# Reading mutations in a minibinder for ribosomal protein uL23

The starting design is a 66-residue minibinder with two helices, set against the bacterial large ribosomal subunit protein uL23. The structures and binding outcomes described here all come from computation, not from measurement.

Target sequence: MKDPRTIILKPVISEKAMMLKEKNNQVTFWVAPDANKIEIKKAVETLFDVKVEKVQTIRVKGKPKRMGRFEGRRPLRKKAIVRLAPGHNIEIFEAV

Starting binder sequence: MSKRDKILYRIYMAFFAFRMMLELLRRGAGGLSPEEFRRRVRMLVEWFYVNMRRLIRELEEAERRQ

Predicted structure:
């Protein structure tokens, strides 16, 4: 059974992410690139004891231009936008 | 996952969120008076403190219920 901590890696905190939280009760995480929506839903529900209505995923290209490296095979990062059921929240997204 | 493990993970996530929120405030500081900037920093630190205290209480409760 896959450890949910390996699926949900860190929060996304940005102006856009905060707007999604306020308007749509959606929270955003960086997630494992190979995680699917079902795994992400279960992981968020387990880690934060909340009910998830919907998960959207976005593949995000890796990092910048200055460093030479192997490139172009798979998405380096994946974001998940997770809509929480009414009455549910995750407190780390409730700051100012 | 044990209750203790969930609480520790949430603490870790709260640190990450605090750092990112402080960075957002830092980037926007040019549009704020020094007093407004300090007030917002105070509010963010107080939010973090309140969250840490709550998580510590939850950890203590989880230990008592074992």
């Amino acid at each position: 059974m896959k450890d949910p901590r390996t699926i949900i890696l860190k929060p996304v905190i940005s102006e856009k992410a905060m707007m999604l939280k306020e308007k749509n009760n959606q929270v955003t995480f960086w997630v494992a690139p190979d995680a699917n929506k079902i795994e992400i839903k279960k992981a968020v529900e387990t880690l934060f004891d909340v009910k998830v209505e919907k998960v959207q995923t976005i593949r995000v290209k890796g990092k910048p231009k200055r460093m030479g490296r192997f490139e172009g095979r798979r998405p380096l990062r994946k974001k998940a936008i997770v809509r929480l059921a009414p009455g549910h929240n995750i407190e780390i997204f409730e700051a100012v | 996952m044990s209750k203790r493990d969930k609480i520790l993970y949430r603490i870790y996530m709260a640190f990450f969120a605090f750092r990112m929120m402080l960075e957002l405030l830092r980037r926007g500081a040019g549009g704020l008076s020094p007093e407004e900037f300090r007030r917002r920093v105070r509010m963010l630190v107080e939010w973090f403190y309140v969250n840490m205290r709550r998580l510590i209480r939850e950890l203590e409760e989880a230990e008592r219920r074992q």

Helix 1 supplies most of the interface. Binder M1, just ahead of it, and Y9 lie against target R5 and L47, while binder K6 and R10 form salt bridges with target D49. Binder M13 sits among target P11, F29, F48 and I92, and binder F16, M20, M21 and L24 follow the target from K10 to S14. From helix 2, W47 meets target I92 and A95, and R54 pairs with target E91.

Each step mutates the current lead, which is initially this design.

## Step 1

Q: What happens with M to I at position 43 and W to Y at position 47?

A: Predicted affinity is about the same, so neither mutation is kept. Binder I43 gains contact with target V96. The tyrosine gives up tryptophan's contacts with target I92 and A95, but meets target E94 and hydrogen-bonds to the E91 backbone.

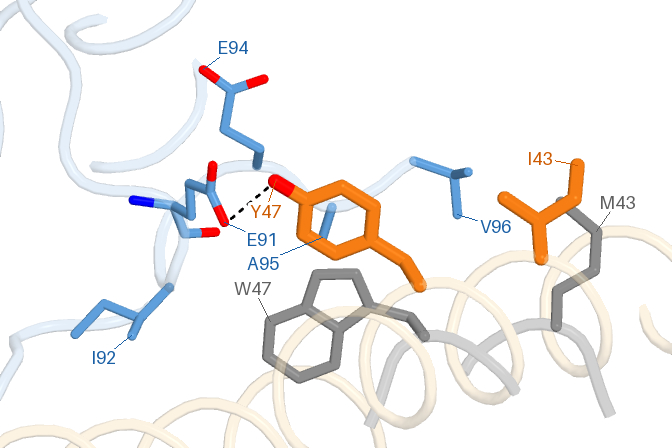
W to Y at position 47 and M to I at position 43, with old side chains gray, new ones orange, and target E91, I92, E94, A95 and V96 blue. Here and below, any dashes link polar atoms that lie close in one sampled model; a bond that most other predictions lack is treated as absent in the text.

## Step 2

Q: How do M to F at position 13 and M to L at position 20 fare?

A: The pair is computed to be neutral, and the current lead stays. The ring keeps methionine's neighbors and adds target I8 and F93, while binder A17 loses target I92. Leucine, like the methionine it replaces, rests on target I13.

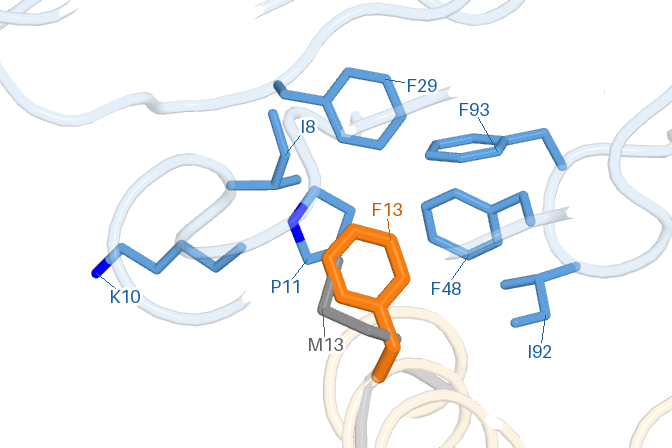
M to F at position 13, among target I8, P11, F29, F48, I92 and F93.

## Step 3

Q: What follows from Y to A at position 9 with M to L at position 20?

A: Predicted affinity is lower, and the pair is dropped. Alanine still reaches target R5, but loses L47, F48 and the hydrogen bond to the I8 backbone. Binder L20 keeps target I13, so the missing ring is the likelier cause.

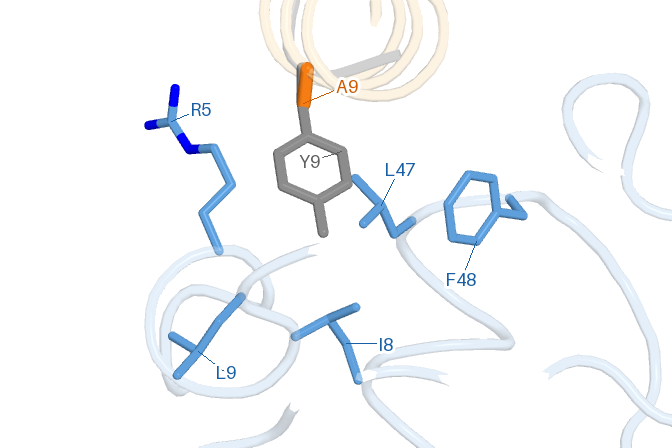
Y to A at position 9, beside target R5, I8, L47 and F48.

## Step 4

Q: What does L to M at position 24 do?

A: It leaves predicted affinity about level and is not kept. Leucine meets only target S14, whereas the longer methionine also reaches I13 and E15. Extra contact at this end of the interface seems to add little.

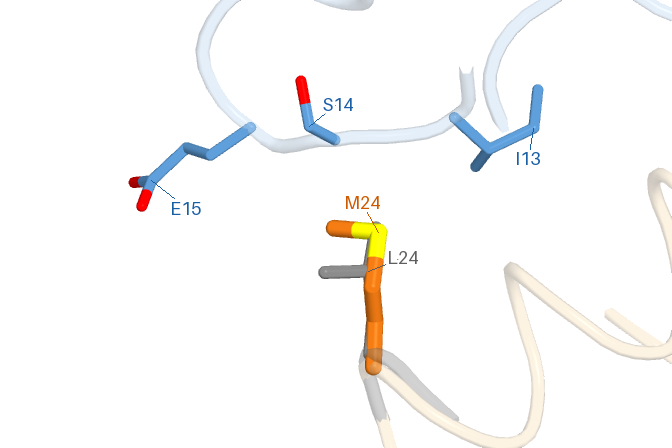
L to M at position 24, near target I13, S14 and E15.

## Step 5

Q: What comes of R to Y at position 10 with L to R at position 24?

A: The pair is computed to be strongly unfavorable and is discarded. The binder can no longer be placed reliably, so its new contacts are unknown. Losing the salt bridge to target D49 may matter, as may adding a charge near target S14.

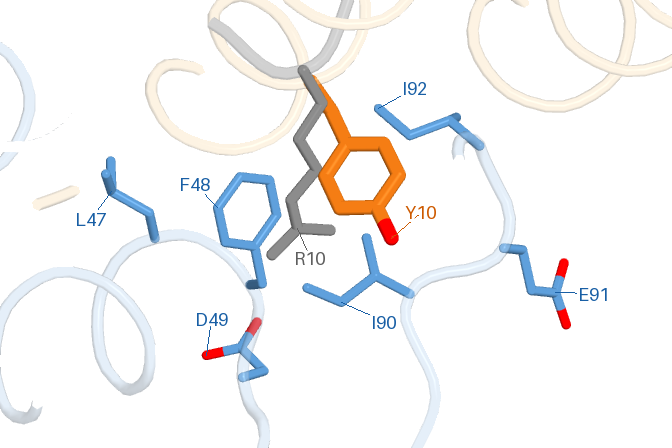
R to Y at position 10, with target L47, F48, D49, E91 and I92.

## Step 6

Q: And R to Y at position 10 alone?

A: Predicted affinity is lower, so arginine stays. Tyrosine touches target F48 and I92 and hydrogen-bonds to the E91 and I92 backbones. That apparently fails to repay the lost salt bridge to target D49 and hydrogen bond to the L47 backbone. The milder loss suggests that binder R24 adds to the damage in step 5.

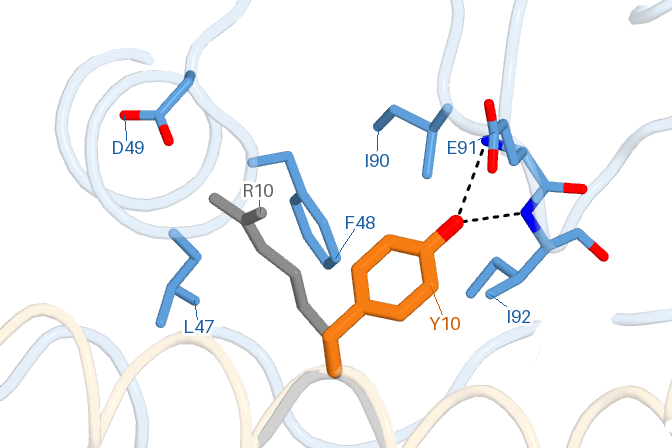
R to Y at position 10 alone, with target L47, F48, D49, E91 and I92.

## Step 7

Q: How do Y to E at position 12 and F to R at position 16 compare with the current lead?

A: Predicted affinity hardly moves, and neither is adopted. Binder Y12 only grazes target L9, so glutamate has little to lose. Binder R16 keeps target P11 and trades contact with K10 for a hydrogen bond to the L9 backbone.

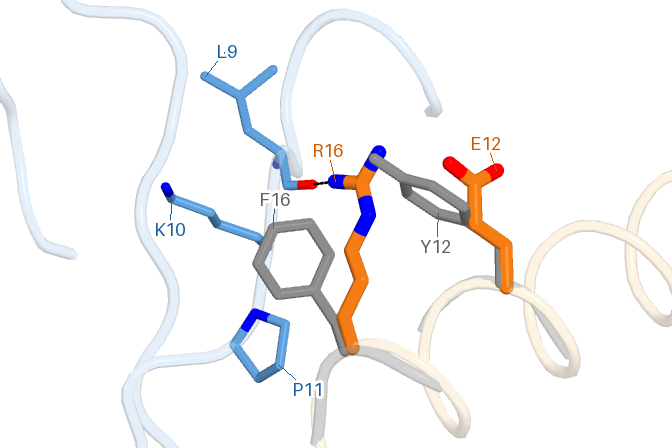
F to R at position 16 and Y to E at position 12, beside target L9, K10 and P11.

## Step 8

Q: What is the effect of M to I at position 13?

A: The mutation is computed to be neutral and is left behind. Isoleucine loses target K10 and F29 but retains P11, F48 and I92, which appears to be enough hydrophobic contact.

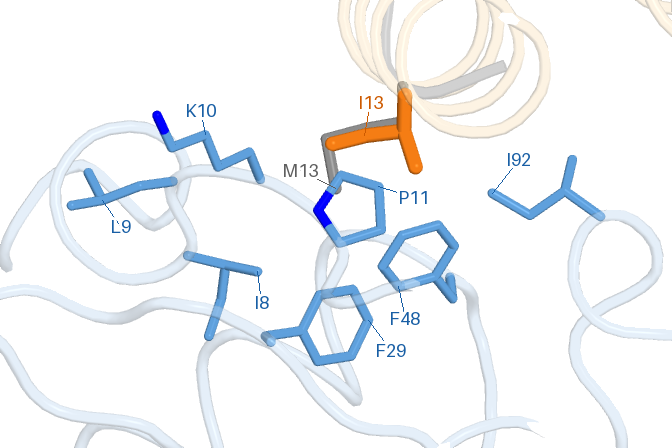
M to I at position 13, among target K10, P11, F29, F48 and I92.

## Step 9

Q: What happens with M to E at position 1?

A: Predicted affinity is far lower, and methionine stays. Its contacts with target P4, R5 and L47 vanish, and glutamate finds no lasting partner, plausibly because a charge suits the proline and leucine surface poorly. Binder R10 also loses its hydrogen bond to target L47, though it gains a salt bridge with target E91.

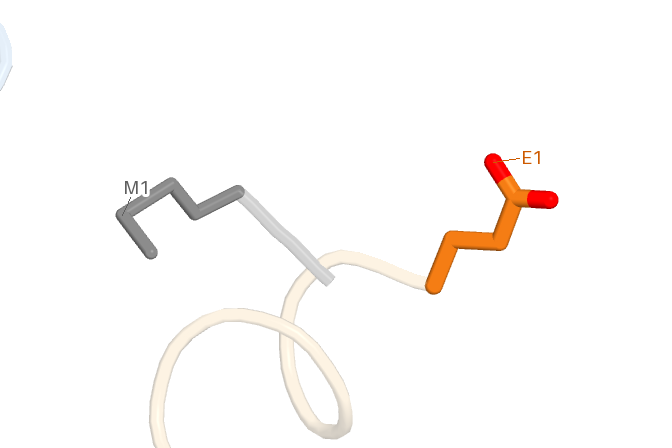
M to E at position 1, with the old binder laid onto the new pose and no target residue close enough to draw.

## Step 10

Q: How does R to P at position 54 fare?

A: There is little change in predicted affinity, and the current lead stands. The salt bridge with target E91 disappears, while binder W47 trades target A95 for V96 and a hydrogen bond to the E94 backbone. Proline usually strains a helix, but no net cost shows here.

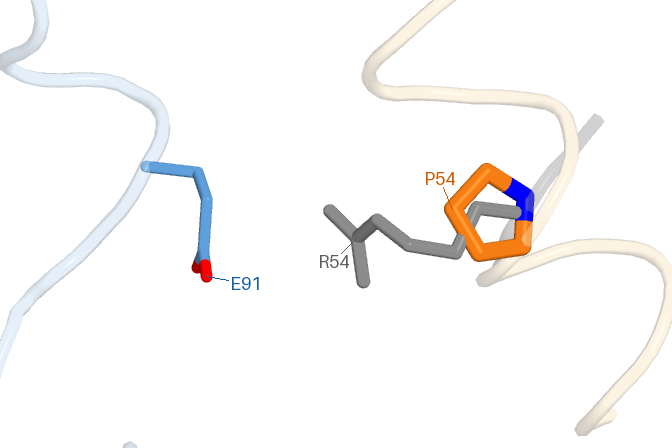
R to P at position 54, with target E91.

## Step 11

Q: What about M to V at position 13 with M to Q at position 21?

A: The pair is computed to be unfavorable and is dropped. Valine keeps target P11 and I92 and adds F93, but loses K10, F29 and F48. Glutamine leaves target I13 and A95 for M18. Thinner hydrophobic contact at either position could be responsible.

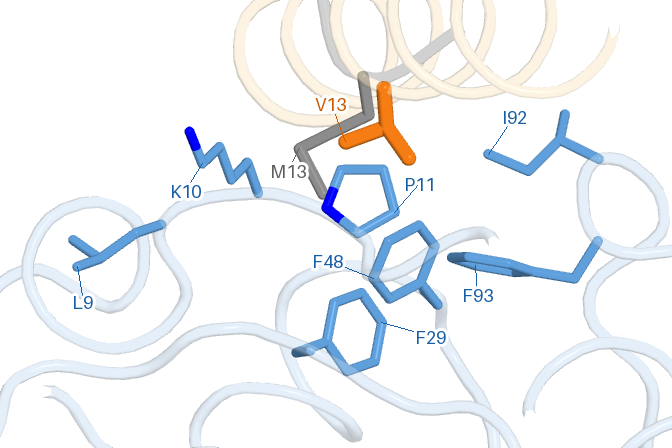
M to V at position 13, among target P11, F29, F48, I92 and F93.

## Step 12

Q: What results from Y to M at position 9 and L to K at position 24?

A: Predicted affinity is lower, so neither carries forward. Methionine holds target R5 and L47 but loses F48 and the hydrogen bond to I8. Lysine merely brushes target I13, S14 and E15. The result echoes both the ring removal in step 3 and the added charge in step 5.

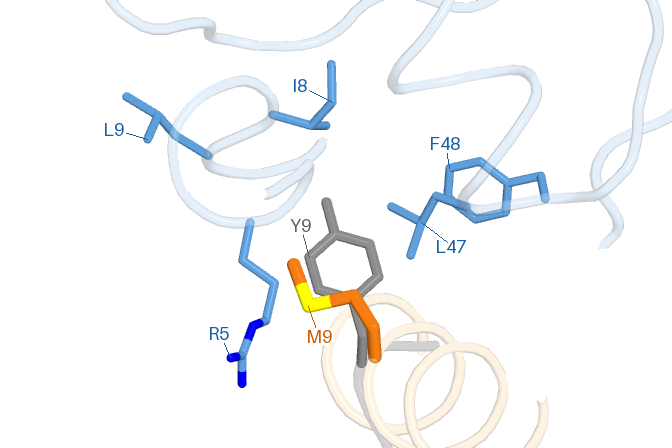
Y to M at position 9, beside target R5, I8, L47 and F48.

## Step 13

Q: What does W to I at position 47 do?

A: Predicted affinity is much lower, and tryptophan stays. No dependable bound arrangement emerges for the variant. Since tyrosine is tolerated in step 1, albeit alongside another mutation, the surface around target I92 may need a large aromatic side chain.

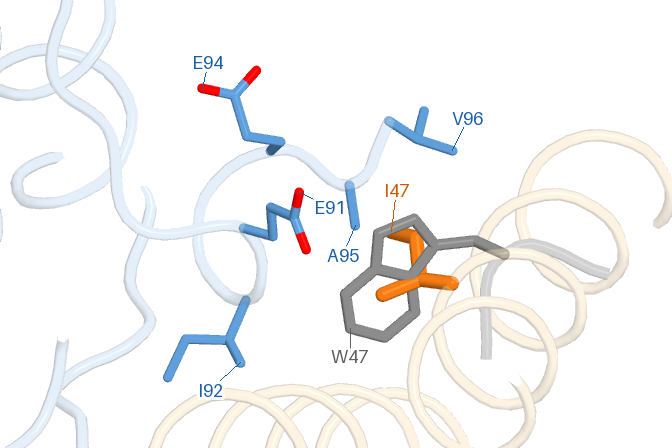
W to I at position 47, with the variant laid onto the earlier design's pose near target E91, I92, E94, A95 and V96.

## Step 14

Q: How does M to L at position 21 compare?

A: It is computed to make little difference and is not adopted. Leucine keeps target I13 and lets go of A95, a contact that seems dispensable.

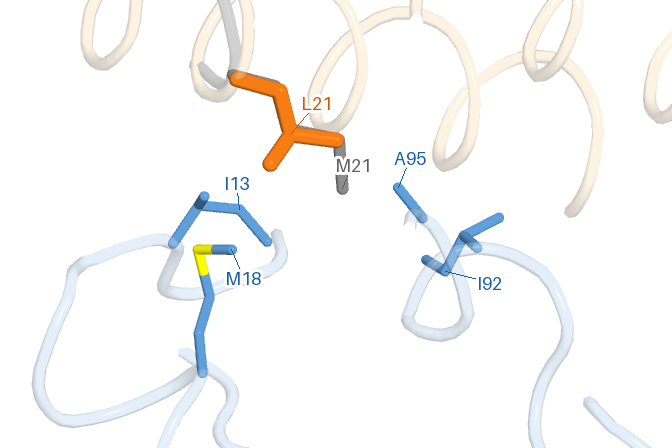
M to L at position 21, near target I13, M18, I92 and A95.

## Step 15

Q: What follows from Y to F at position 9 with L to F at position 24?

A: Predicted affinity is essentially unchanged, so the current lead remains. Lacking the hydroxyl, binder F9 replaces the hydrogen bond to target I8 with nonpolar contact, and keeps R5, L47 and F48. Binder F24 spreads over target S14, E15 and M18.

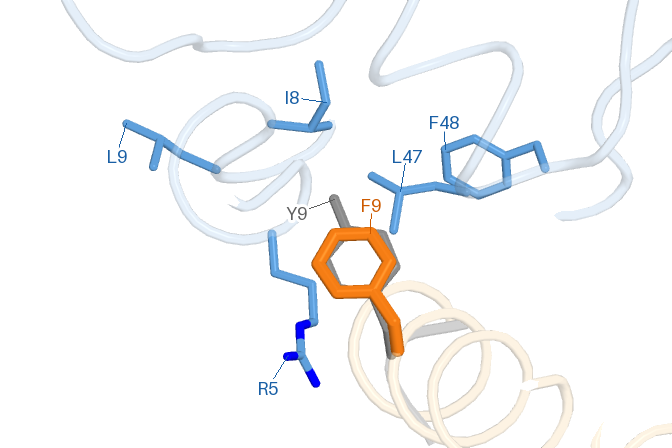
Y to F at position 9, beside target R5, I8, L47 and F48.

## Step 16

Q: What follows from Y to F at position 9 with M to Q at position 20?

A: Predicted affinity is higher, and this variant becomes the current lead. Binder F9 sits as in step 15. Glutamine preserves methionine's contact with target I13, and its amide adds hydrogen bonds to the target backbone at P11 and I13. These bonds plausibly explain the gain, although glutamine is not tested alone.

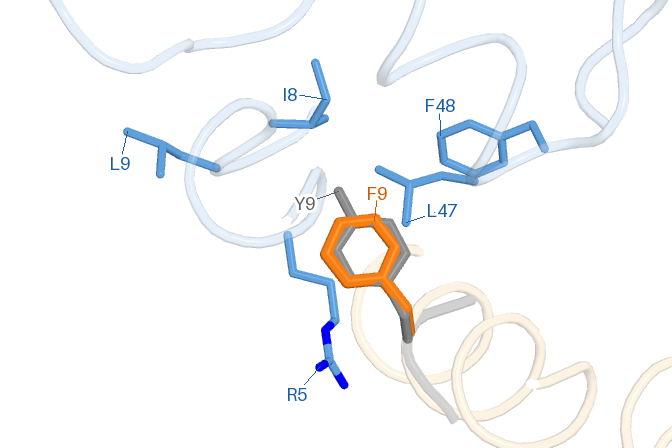
Y to F at position 9, with target R5, I8, L9, L47 and F48.

## Step 17

Q: With binder F9 and Q20 in place, what does L to I at position 44 do?

A: The mutation is computed to be favorable and joins the current lead. Leucine only skims target V96 and isoleucine has no stable target partner, so local contacts do not explain it. The effect may be indirect: binder K3 gains a salt bridge with target D49 and binder M13 gains contact with target F48, while binder M21 and L24 loosen from target I13 and S14.

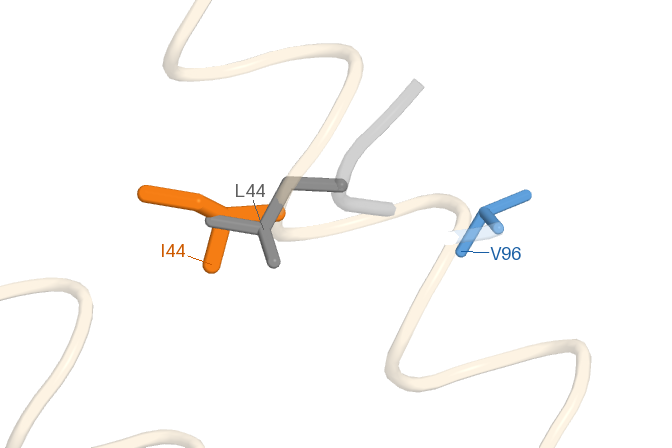
L to I at position 44, with target V96.

## Step 18

Q: What comes of M to R at position 21?

A: Predicted affinity holds steady, and the mutation is not kept. Methionine now lies at the fringe of target I13 and I92. Arginine reaches target V96 and hydrogen-bonds to the I92 and E94 backbones, but binder W47 loses its own bond to target E94, perhaps cancelling the benefit.

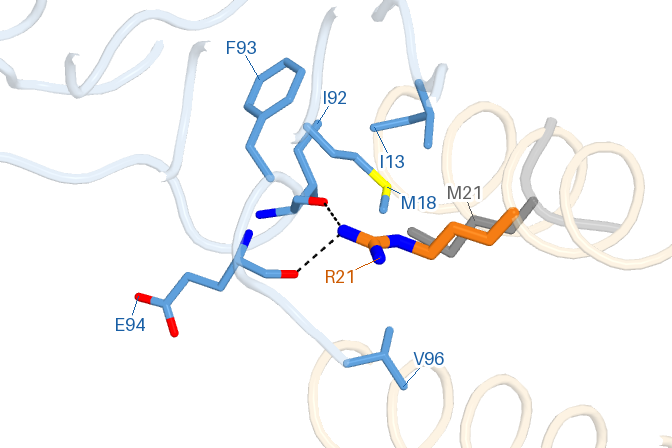
M to R at position 21, near target I13, I92, E94 and V96.

## Step 19

Q: How does I to Q at position 11 fare?

A: It is computed to be unfavorable and is dropped. Neither side chain consistently touches the target, and binder L24 regains target S14, so the contacts leave this loss unexplained.

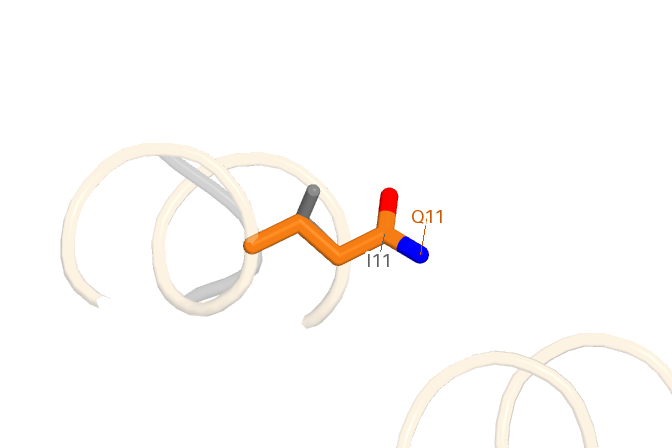
I to Q at position 11, with no target residue close enough to draw.

## The final design

The best design comes from step 17 and carries Y to F at position 9, M to Q at position 20 and L to I at position 44. Its predicted affinity is higher than the starting design's, and its interface is modelled with confidence.

Final binder sequence: MSKRDKILFRIYMAFFAFRQMLELLRRGAGGLSPEEFRRRVRMIVEWFYVNMRRLIRELEEAERRQ

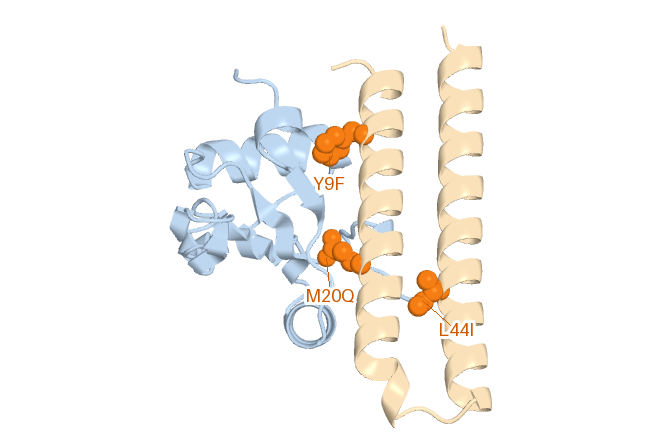
The whole final complex, with the target pale blue, the binder pale orange and the side chains that differ from the start as orange spheres.

## What this target wants from a binder

The predictions favor nonpolar cover around target P4, R5, L47 and F48, supplied by methionine at binder position 1 and, judging from paired mutations, an aromatic ring at position 9. They favor arginine at position 10, which joins binder K3 and K6 around target D49, and a large aromatic residue at position 47, near target I92 and E94. Position 13 accepts methionine, isoleucine or phenylalanine against target P11 and F48. Glutamine at position 20, bonding to the target backbone, is favored together with binder F9. Isoleucine is preferred at positions 11 and 44, for reasons that direct contacts do not reveal.

The predictions argue against glutamate at binder position 1, tyrosine at 10, glutamine at 11 and isoleucine at 47. Less certainly, they discourage losing the ring at 9, placing a positive charge at 24, and combining valine at 13 with glutamine at 21. Simply adding contacts at positions 13, 21 or 24 brings no predicted gain in these variants.